Our target is a TusA-related sulfurtransferase from Gammaproteobacteria: MQHTPTETEITELLDASGLSCPLPLLKAKQALSQMAPGEVLKVIATDAGSVRDFRVYVDNSDHEMVDSFTEGECYIHIIRRGKVMQKGSKSLNA

Our starting binder is a nanobody, numbered sequentially along its chain: QVQLVESGGGSVQAGGSLRLSCAASGSVFLLIELGWFRQAPGKEREGVAALSTILDVTYYANSVKGRFTVSLDNAKNTVYLQMNSLKPEDTALYYCAAGRGLSLRTGDPDAVDYWGQGTQVTVSA

Structure prediction before any mutation:
Amino acid sequence: MQHTPTETEITELLDASGLSCPLPLLKAKQALSQMAPGEVLKVIATDAGSVRDFRVYVDNSDHEMVDSFTEGECYIHIIRRGKVMQKGSKSLNA
Amino acid sequence: QVQLVESGGGSVQAGGSLRLSCAASGSVFLLIELGWFRQAPGKEREGVAALSTILDVTYYANSVKGRFTVSLDNAKNTVYLQMNSLKPEDTALYYCAAGRGLSLRTGDPDAVDYWGQGTQVTVSA
Repeated sequence: MQHTPTETEITELLDASGLSCPLPLLKAKQALSQMAPGEVLKVIATDAGSVRDFRVYVDNSDHEMVDSFTEGECYIHIIRRGKVMQKGSKSLNA
Repeated sequence: QVQLVESGGGSVQAGGSLRLSCAASGSVFLLIELGWFRQAPGKEREGVAALSTILDVTYYANSVKGRFTVSLDNAKNTVYLQMNSLKPEDTALYYCAAGRGLSLRTGDPDAVDYWGQGTQVTVSA
């Protein structure tokens, strides 16, 4: 499948290929914490579990998932750093 | 490769408090969610509380919200459950639970990667 991401300027690259969950997510969070709001992180992962982890992480954060796609054997996640790194307590979903 | 050991269970009268501890050992760097489930006799195991270190948030079942607090001591790799205002319906076997993914927020036992052996909490009227 052909995928052409938008013209988003990448600020930082994280190569997490070969790493098993949860390591791609942990390294991405650390990288985002050191970036300014509005900057963009590109993550390259090879563990399929990264797709759900990054979706859930970004959905529960102030960050934006600019794009997420597969290229070859890699899962690519393009994330724009939000204004804050964390959110408060939430109820369990049943 | 990961072991979870609960402690702190016991018997208490309604209105009382207990604090459960769960010490994690082994490949603890794999654990990004830690939490507590419980199972009363004849009932299905249900989620009680969980903490996501990666999201920096906590989750609680509606039945315990405001009474229970989950917390983590990273230096000791120990997760706690502070249980206040205990009721007889809180009587159950309490299990420490851990996950390698962001999956404990649902309260679904099938999403748990590692279980402790459980510690009994009994609340008398």

Let's begin with the site. Target helices present a largely hydrophobic patch of Leu25, Leu26, Val56 and Tyr57, alongside polar Lys29, Arg52, Asp53 and Asn60. The binder meets it with Ile54 and Leu55 from its CDR2 loop and Leu102 from CDR3. Binder Ile32, Arg100 and Tyr59 reach target loop residues Pro22, Cys21 and Leu92, respectively. Every structure and change in binding here is a computed prediction, not a measurement.

## Variant 1: all three loops

We replace binder Leu30 to Met, Thr58 to Leu, Tyr59 to Thr and Leu102 to Asp, and the modelled interaction gets weaker. Leu102 normally nestles against target Leu25, Asp53, Val56 and Tyr57, but this variant cannot be placed reliably. A carboxylate probably suits that greasy, partly acidic spot poorly, though the other replacements may share the blame.

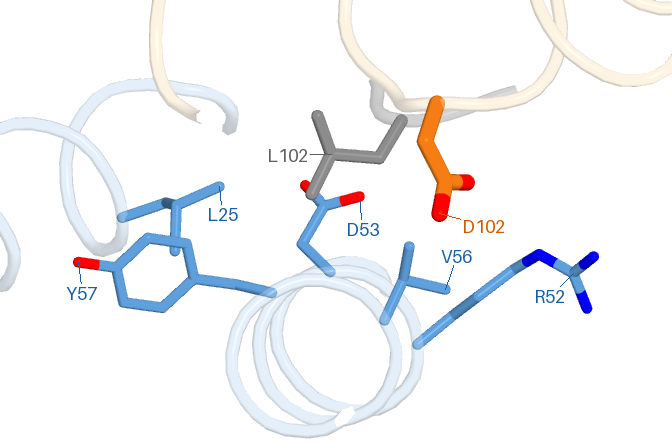
Leu102 to Asp is overlaid on the earlier pose, old side chain gray and new orange, with target Leu25, Arg52, Asp53, Val56 and Tyr57 blue. The close-ups each come from a single predicted structure, whose polar contacts are dashed; a bond that most other predictions lack is treated as absent in the text.

## Variant 2: positions 53 and 105

Thr53 to Ile with Arg105 to Lys is inferior by the score. Originally, Thr53 in CDR2 only grazes target Lys29, and Arg105 in CDR3 brushes target Val56 and Leu92. The binding geometry becomes uncertain, which such light contacts hardly explain.

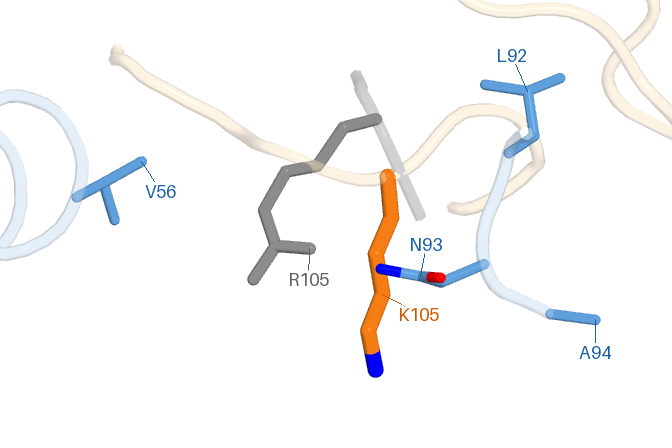
Arg105 to Lys is overlaid on the earlier pose near target Val56 and Leu92.

## Variant 3: smaller side chains

Together, Ile32 to Thr, Thr53 to Ala, Ile54 to Val and Arg105 to Lys are computed to be unfavorable. Beforehand, Ile32 in CDR1 rests on target Pro22, and Ile54 on target Leu25, Leu26, Lys29 and Tyr57. Now no dependable complex emerges, perhaps because both offer less hydrophobic surface.

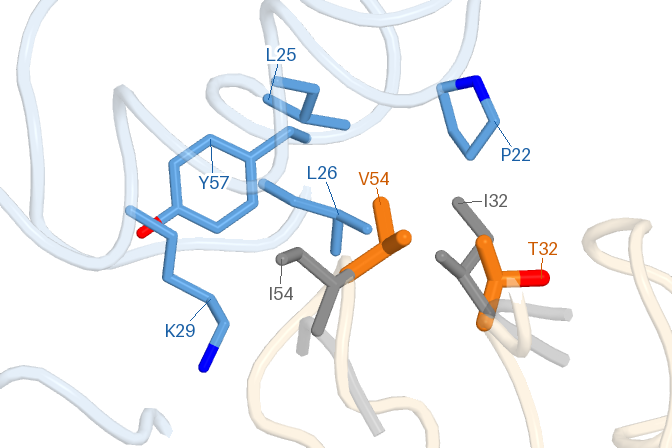
Ile54 to Val and Ile32 to Thr appear with target Pro22, Leu25, Leu26, Lys29 and Tyr57.

## Variant 4: CDR3 and position 59

With Tyr59 to Gly, Arg100 to Phe, Arg105 to Gly and Gly107 to Thr, the modelled interaction weakens. Phenylalanine's side chain cannot reproduce Arg100's hydrogen bond to the target Cys21 backbone, and glycine removes the ring lying on target Leu92. Either loss could matter, but we have no trustworthy pose to inspect.

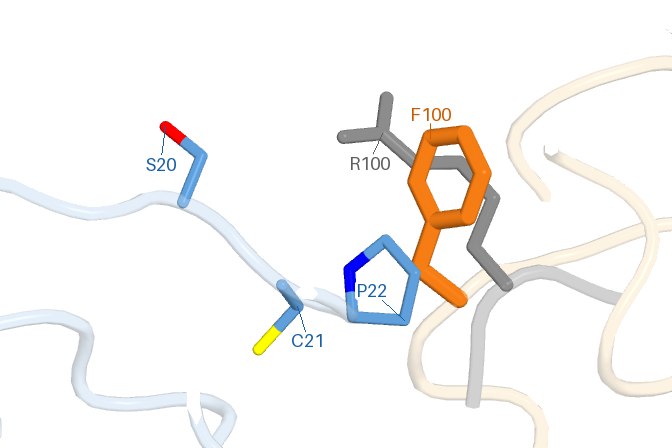
Arg100 to Phe appears with target Ser20, Cys21 and Pro22.

## Variant 5: polar residues in CDR2

Next come Ile54 to Arg and Tyr59 to Ser, and the variant is inferior by the score. Its placement is unresolved. Arginine plausibly sits badly among the target leucines and beside positively charged Lys29, while serine offers target Leu92 little to lean on.

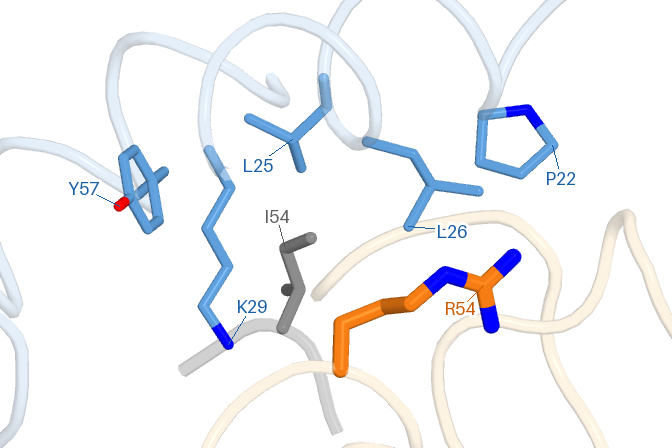
Ile54 to Arg is overlaid on the earlier pose near target Leu25, Leu26, Lys29 and Tyr57.

## Variant 6: CDR1 and CDR2

Leu30 to Phe, Leu55 to Ala, Asp56 to Ile and Thr58 to Trp are computed to be unfavorable, with no convincing pose. Alanine trims the side chain that meets target Tyr57 and Asn60. Hydrophobic bulk at the other positions, previously just skimming the target, apparently cannot compensate.

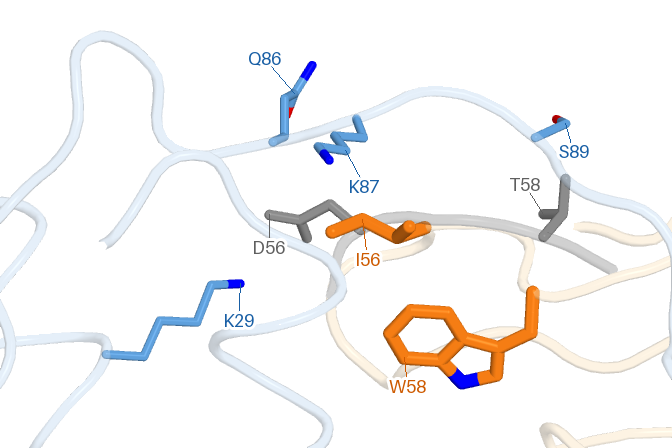
Asp56 to Ile and Thr58 to Trp are overlaid on the earlier pose near target Lys29, Gln86, Lys87 and Ser89.

## Variant 7: position 53 alone

Take Thr53 to Ala by itself, and the modelled interaction gets weaker. The pose also becomes unreliable. Since threonine scarcely reaches target Lys29, its role may be to support the shape of CDR2.

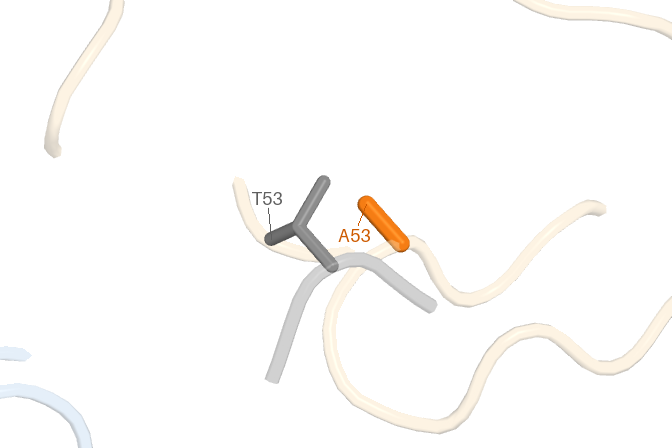
Thr53 to Ala is shown with no target residue close enough to draw.

## Variant 8: position 103 alone

Ser103 to Ala leaves the score about level. This CDR3 serine has no consistent partner, whereas alanine settles against target Arg52. So a new contact need not bring a predicted gain, and we keep the starting design.

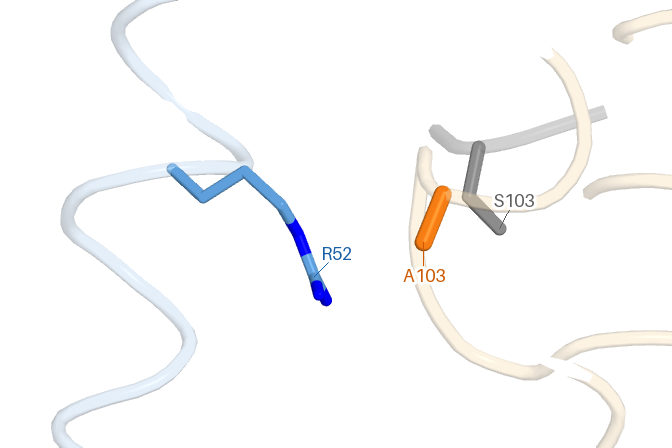
Ser103 to Ala appears beside target Arg52.

## Variant 9: neighbors in CDR2

With Ile54 to Phe and Leu55 to Ile, the modelled interaction gets stronger. Position 54 still lies against target Leu25, Leu26, Lys29 and Tyr57, keeping its backbone hydrogen bond to Lys29, and position 55 still meets target Tyr57 and Asn60. The aromatic ring may fill the patch more fully, although we cannot separate the two replacements. Both go forward in the best design so far.

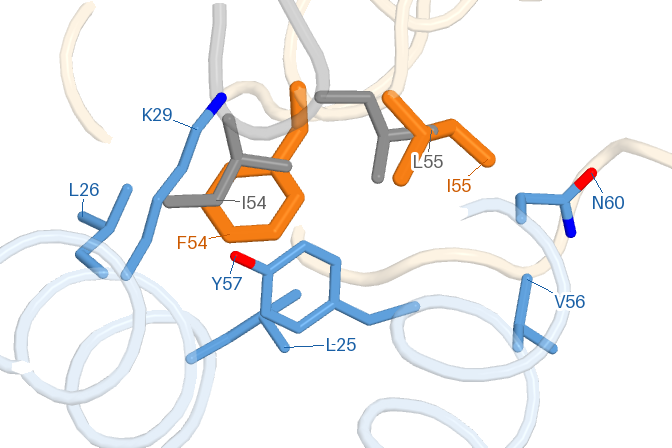
Ile54 to Phe and Leu55 to Ile appear with target Leu25, Leu26, Lys29, Tyr57 and Asn60.

## Variant 10: CDR2 and CDR3

Combining Leu51 to Tyr, Asp56 to Gly, Gly101 to Thr and Ser103 to Val is inferior by the score. Thr101 gains packing against target Cys21 and Asp53, and Val103 against target Arg52, while contacts at 51 and 56 are unchanged. These contacts don't explain the decline.

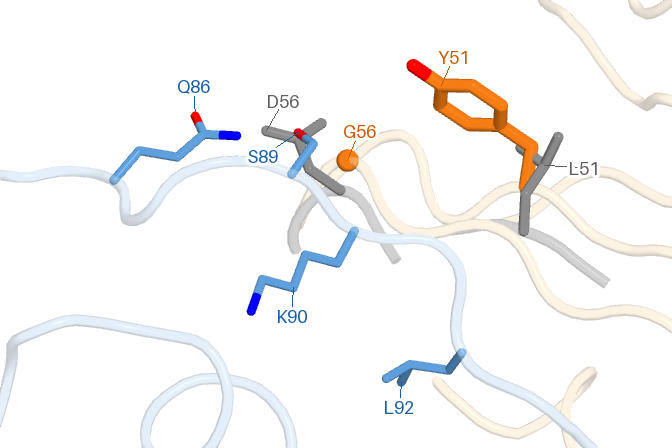
Asp56 to Gly and Leu51 to Tyr appear with target Gln86, Ser89, Lys90 and Leu92.

## Variant 11: changing polarity

Now consider Phe54 to Glu, Ile55 to Gln, Arg100 to Met and Arg105 to Trp. The modelled interaction gets much weaker, and no credible pose remains. Likely contributors are polar groups facing the hydrophobic patch and the loss of arginine's hydrogen bond to target Cys21.

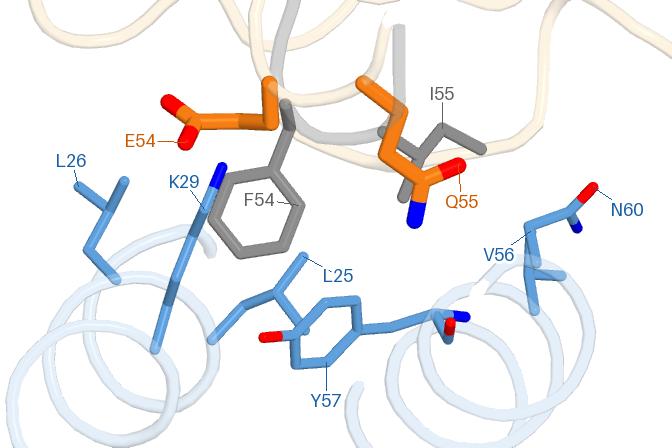
Phe54 to Glu and Ile55 to Gln are overlaid on the earlier pose near target Leu25, Leu26, Tyr57 and Asn60.

## Variant 12: positions 53, 54, 100 and 105

Thr53 to Gly, Phe54 to Ile, Arg100 to Lys and Arg105 to Phe are computed to be unfavorable. The binder shifts, leaving position 54 with only target Tyr57, and Lys100 leans on target Pro22 without the bond to Cys21. Isoleucine covers the wider patch in the starting design, so the accompanying replacements probably contribute.

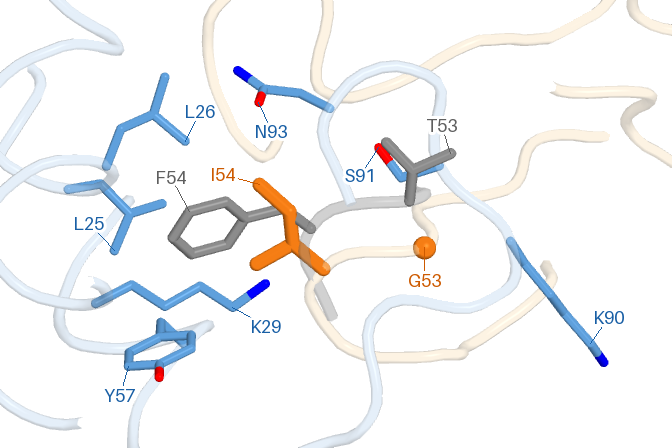
Phe54 to Ile and Thr53 to Gly appear with target Leu25, Leu26, Lys29, Tyr57 and Lys90.

## Variant 13: position 99 alone

Gly99 to Ser is far superior by the score. Neither residue makes lasting contact with the target, so contacts give no explanation. Serine is less flexible than glycine and may steady CDR3, which carries Arg100 and Leu102. It joins the best design so far.

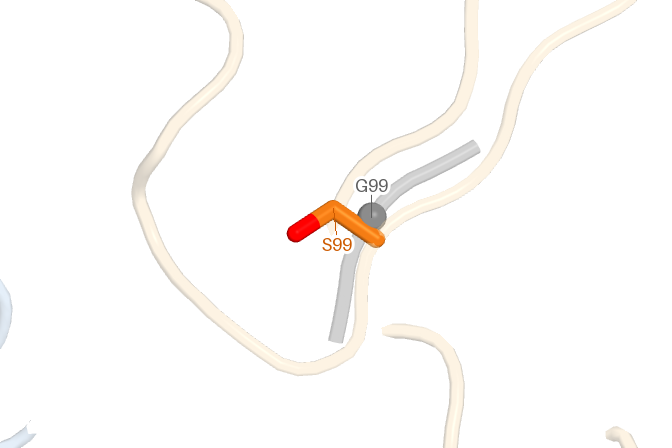
Gly99 to Ser is shown with no target residue close enough to draw.

## Variant 14: positions 30 and 59

The pair Leu30 to His and Tyr59 to Arg is computed to be strongly unfavorable. His30 engages target Pro22 more closely, while position 59 has no steady partner before or after. The pose moves, bringing binder Val28, Leu31 and Leu34 onto target Leu92. These additions may reflect a poorer overall fit.

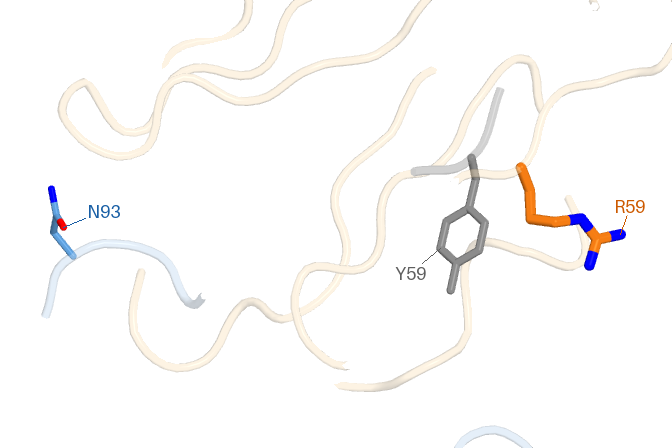
Tyr59 to Arg appears with target Asn93.

## Variant 15: position 103 again

Ser103 to Ala, now on the best design so far, leaves the modelled interaction essentially unchanged. Both side chains rest against target Arg52, suggesting that the hydroxyl adds little. Serine stays.

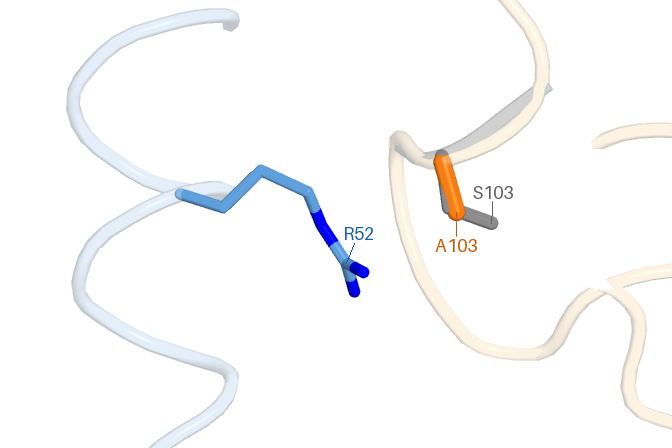
Ser103 to Ala is shown with target Arg52.

## Variant 16: positions 53 to 55 and 103

The modelled interaction weakens with this set: Thr53 to Ser, Phe54 to Val, Ile55 to Leu and Ser103 to Ala. Val54 keeps the backbone hydrogen bond but loses packing against target Leu26 and Lys29, while Leu55 retains its partners. Valine may be too short to span the patch, though its effect is not isolated.

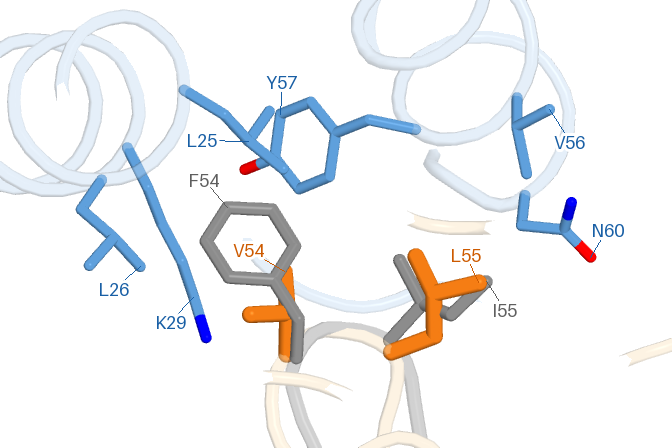
Phe54 to Val and Ile55 to Leu appear with target Leu25, Leu26, Lys29, Tyr57 and Asn60.

## Variant 17: positions 34, 56, 103 and 107

Leu34 to Tyr, Asp56 to Tyr, Ser103 to Ala and Gly107 to Leu are computed to be favorable. Where Asp56 just brushes target Ser89, tyrosine lies against target Gln86 and Leu92. Ala103 eases away from target Arg52, and positions 34 and 107 still lack steady partners.

The pose also shifts: binder Leu51 meets target Leu92, framework Ser71 meets target Ala94, and framework Leu72 forms a backbone-to-backbone hydrogen bond with target Leu92. Engaging the target's tail plausibly explains the gain, but credit belongs to the set, and all four are kept.

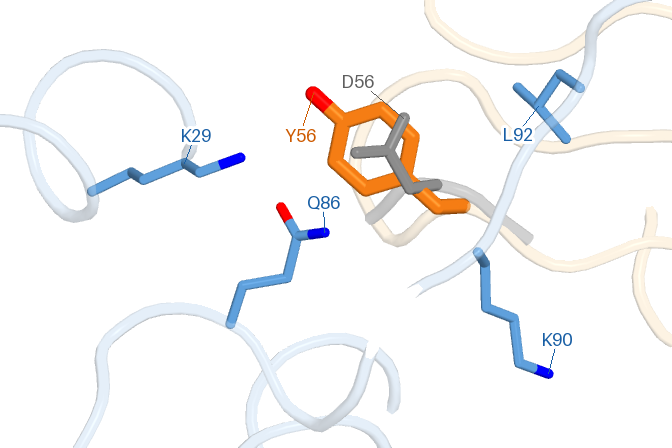
Asp56 to Tyr appears with target Lys29, Gln86, Lys90 and Leu92.

## What this target wants

Variant 17 is our overall best, far superior to the start by the score: QVQLVESGGGSVQAGGSLRLSCAASGSVFLLIEYGWFRQAPGKEREGVAALSTFIYVTYYANSVKGRFTVSLDNAKNTVYLQMNSLKPEDTALYYCAASRGLALRTLDPDAVDYWGQGTQVTVSA

It carries Leu34 to Tyr, Ile54 to Phe, Leu55 to Ile, Asp56 to Tyr, Gly99 to Ser, Ser103 to Ala and Gly107 to Leu, and its interface is confidently predicted.

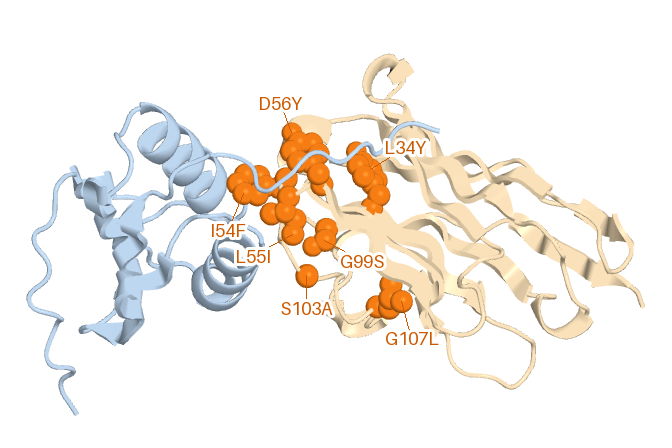
The final complex shows the target pale blue, the binder pale orange and side chains differing from the start as orange spheres.

The predictions favor hydrophobic side chains over the target's helices: a large one like Phe at binder position 54, with aliphatic Ile55 and Leu102. Around them, they favor keeping Ile32 against target Pro22, Arg100 hydrogen bonding to target Cys21, and threonine at 53. Serine at 99 gives the clearest single gain without a steady contact, and aromatic Tyr56, with its companion replacements, extends the interface along the target's tail. Position 103 accepts serine or alanine.

The predictions disfavor combinations that shrink position 54, put charge at 54 or 102, or give up Arg100, and they do not reward extra contacts for their own sake.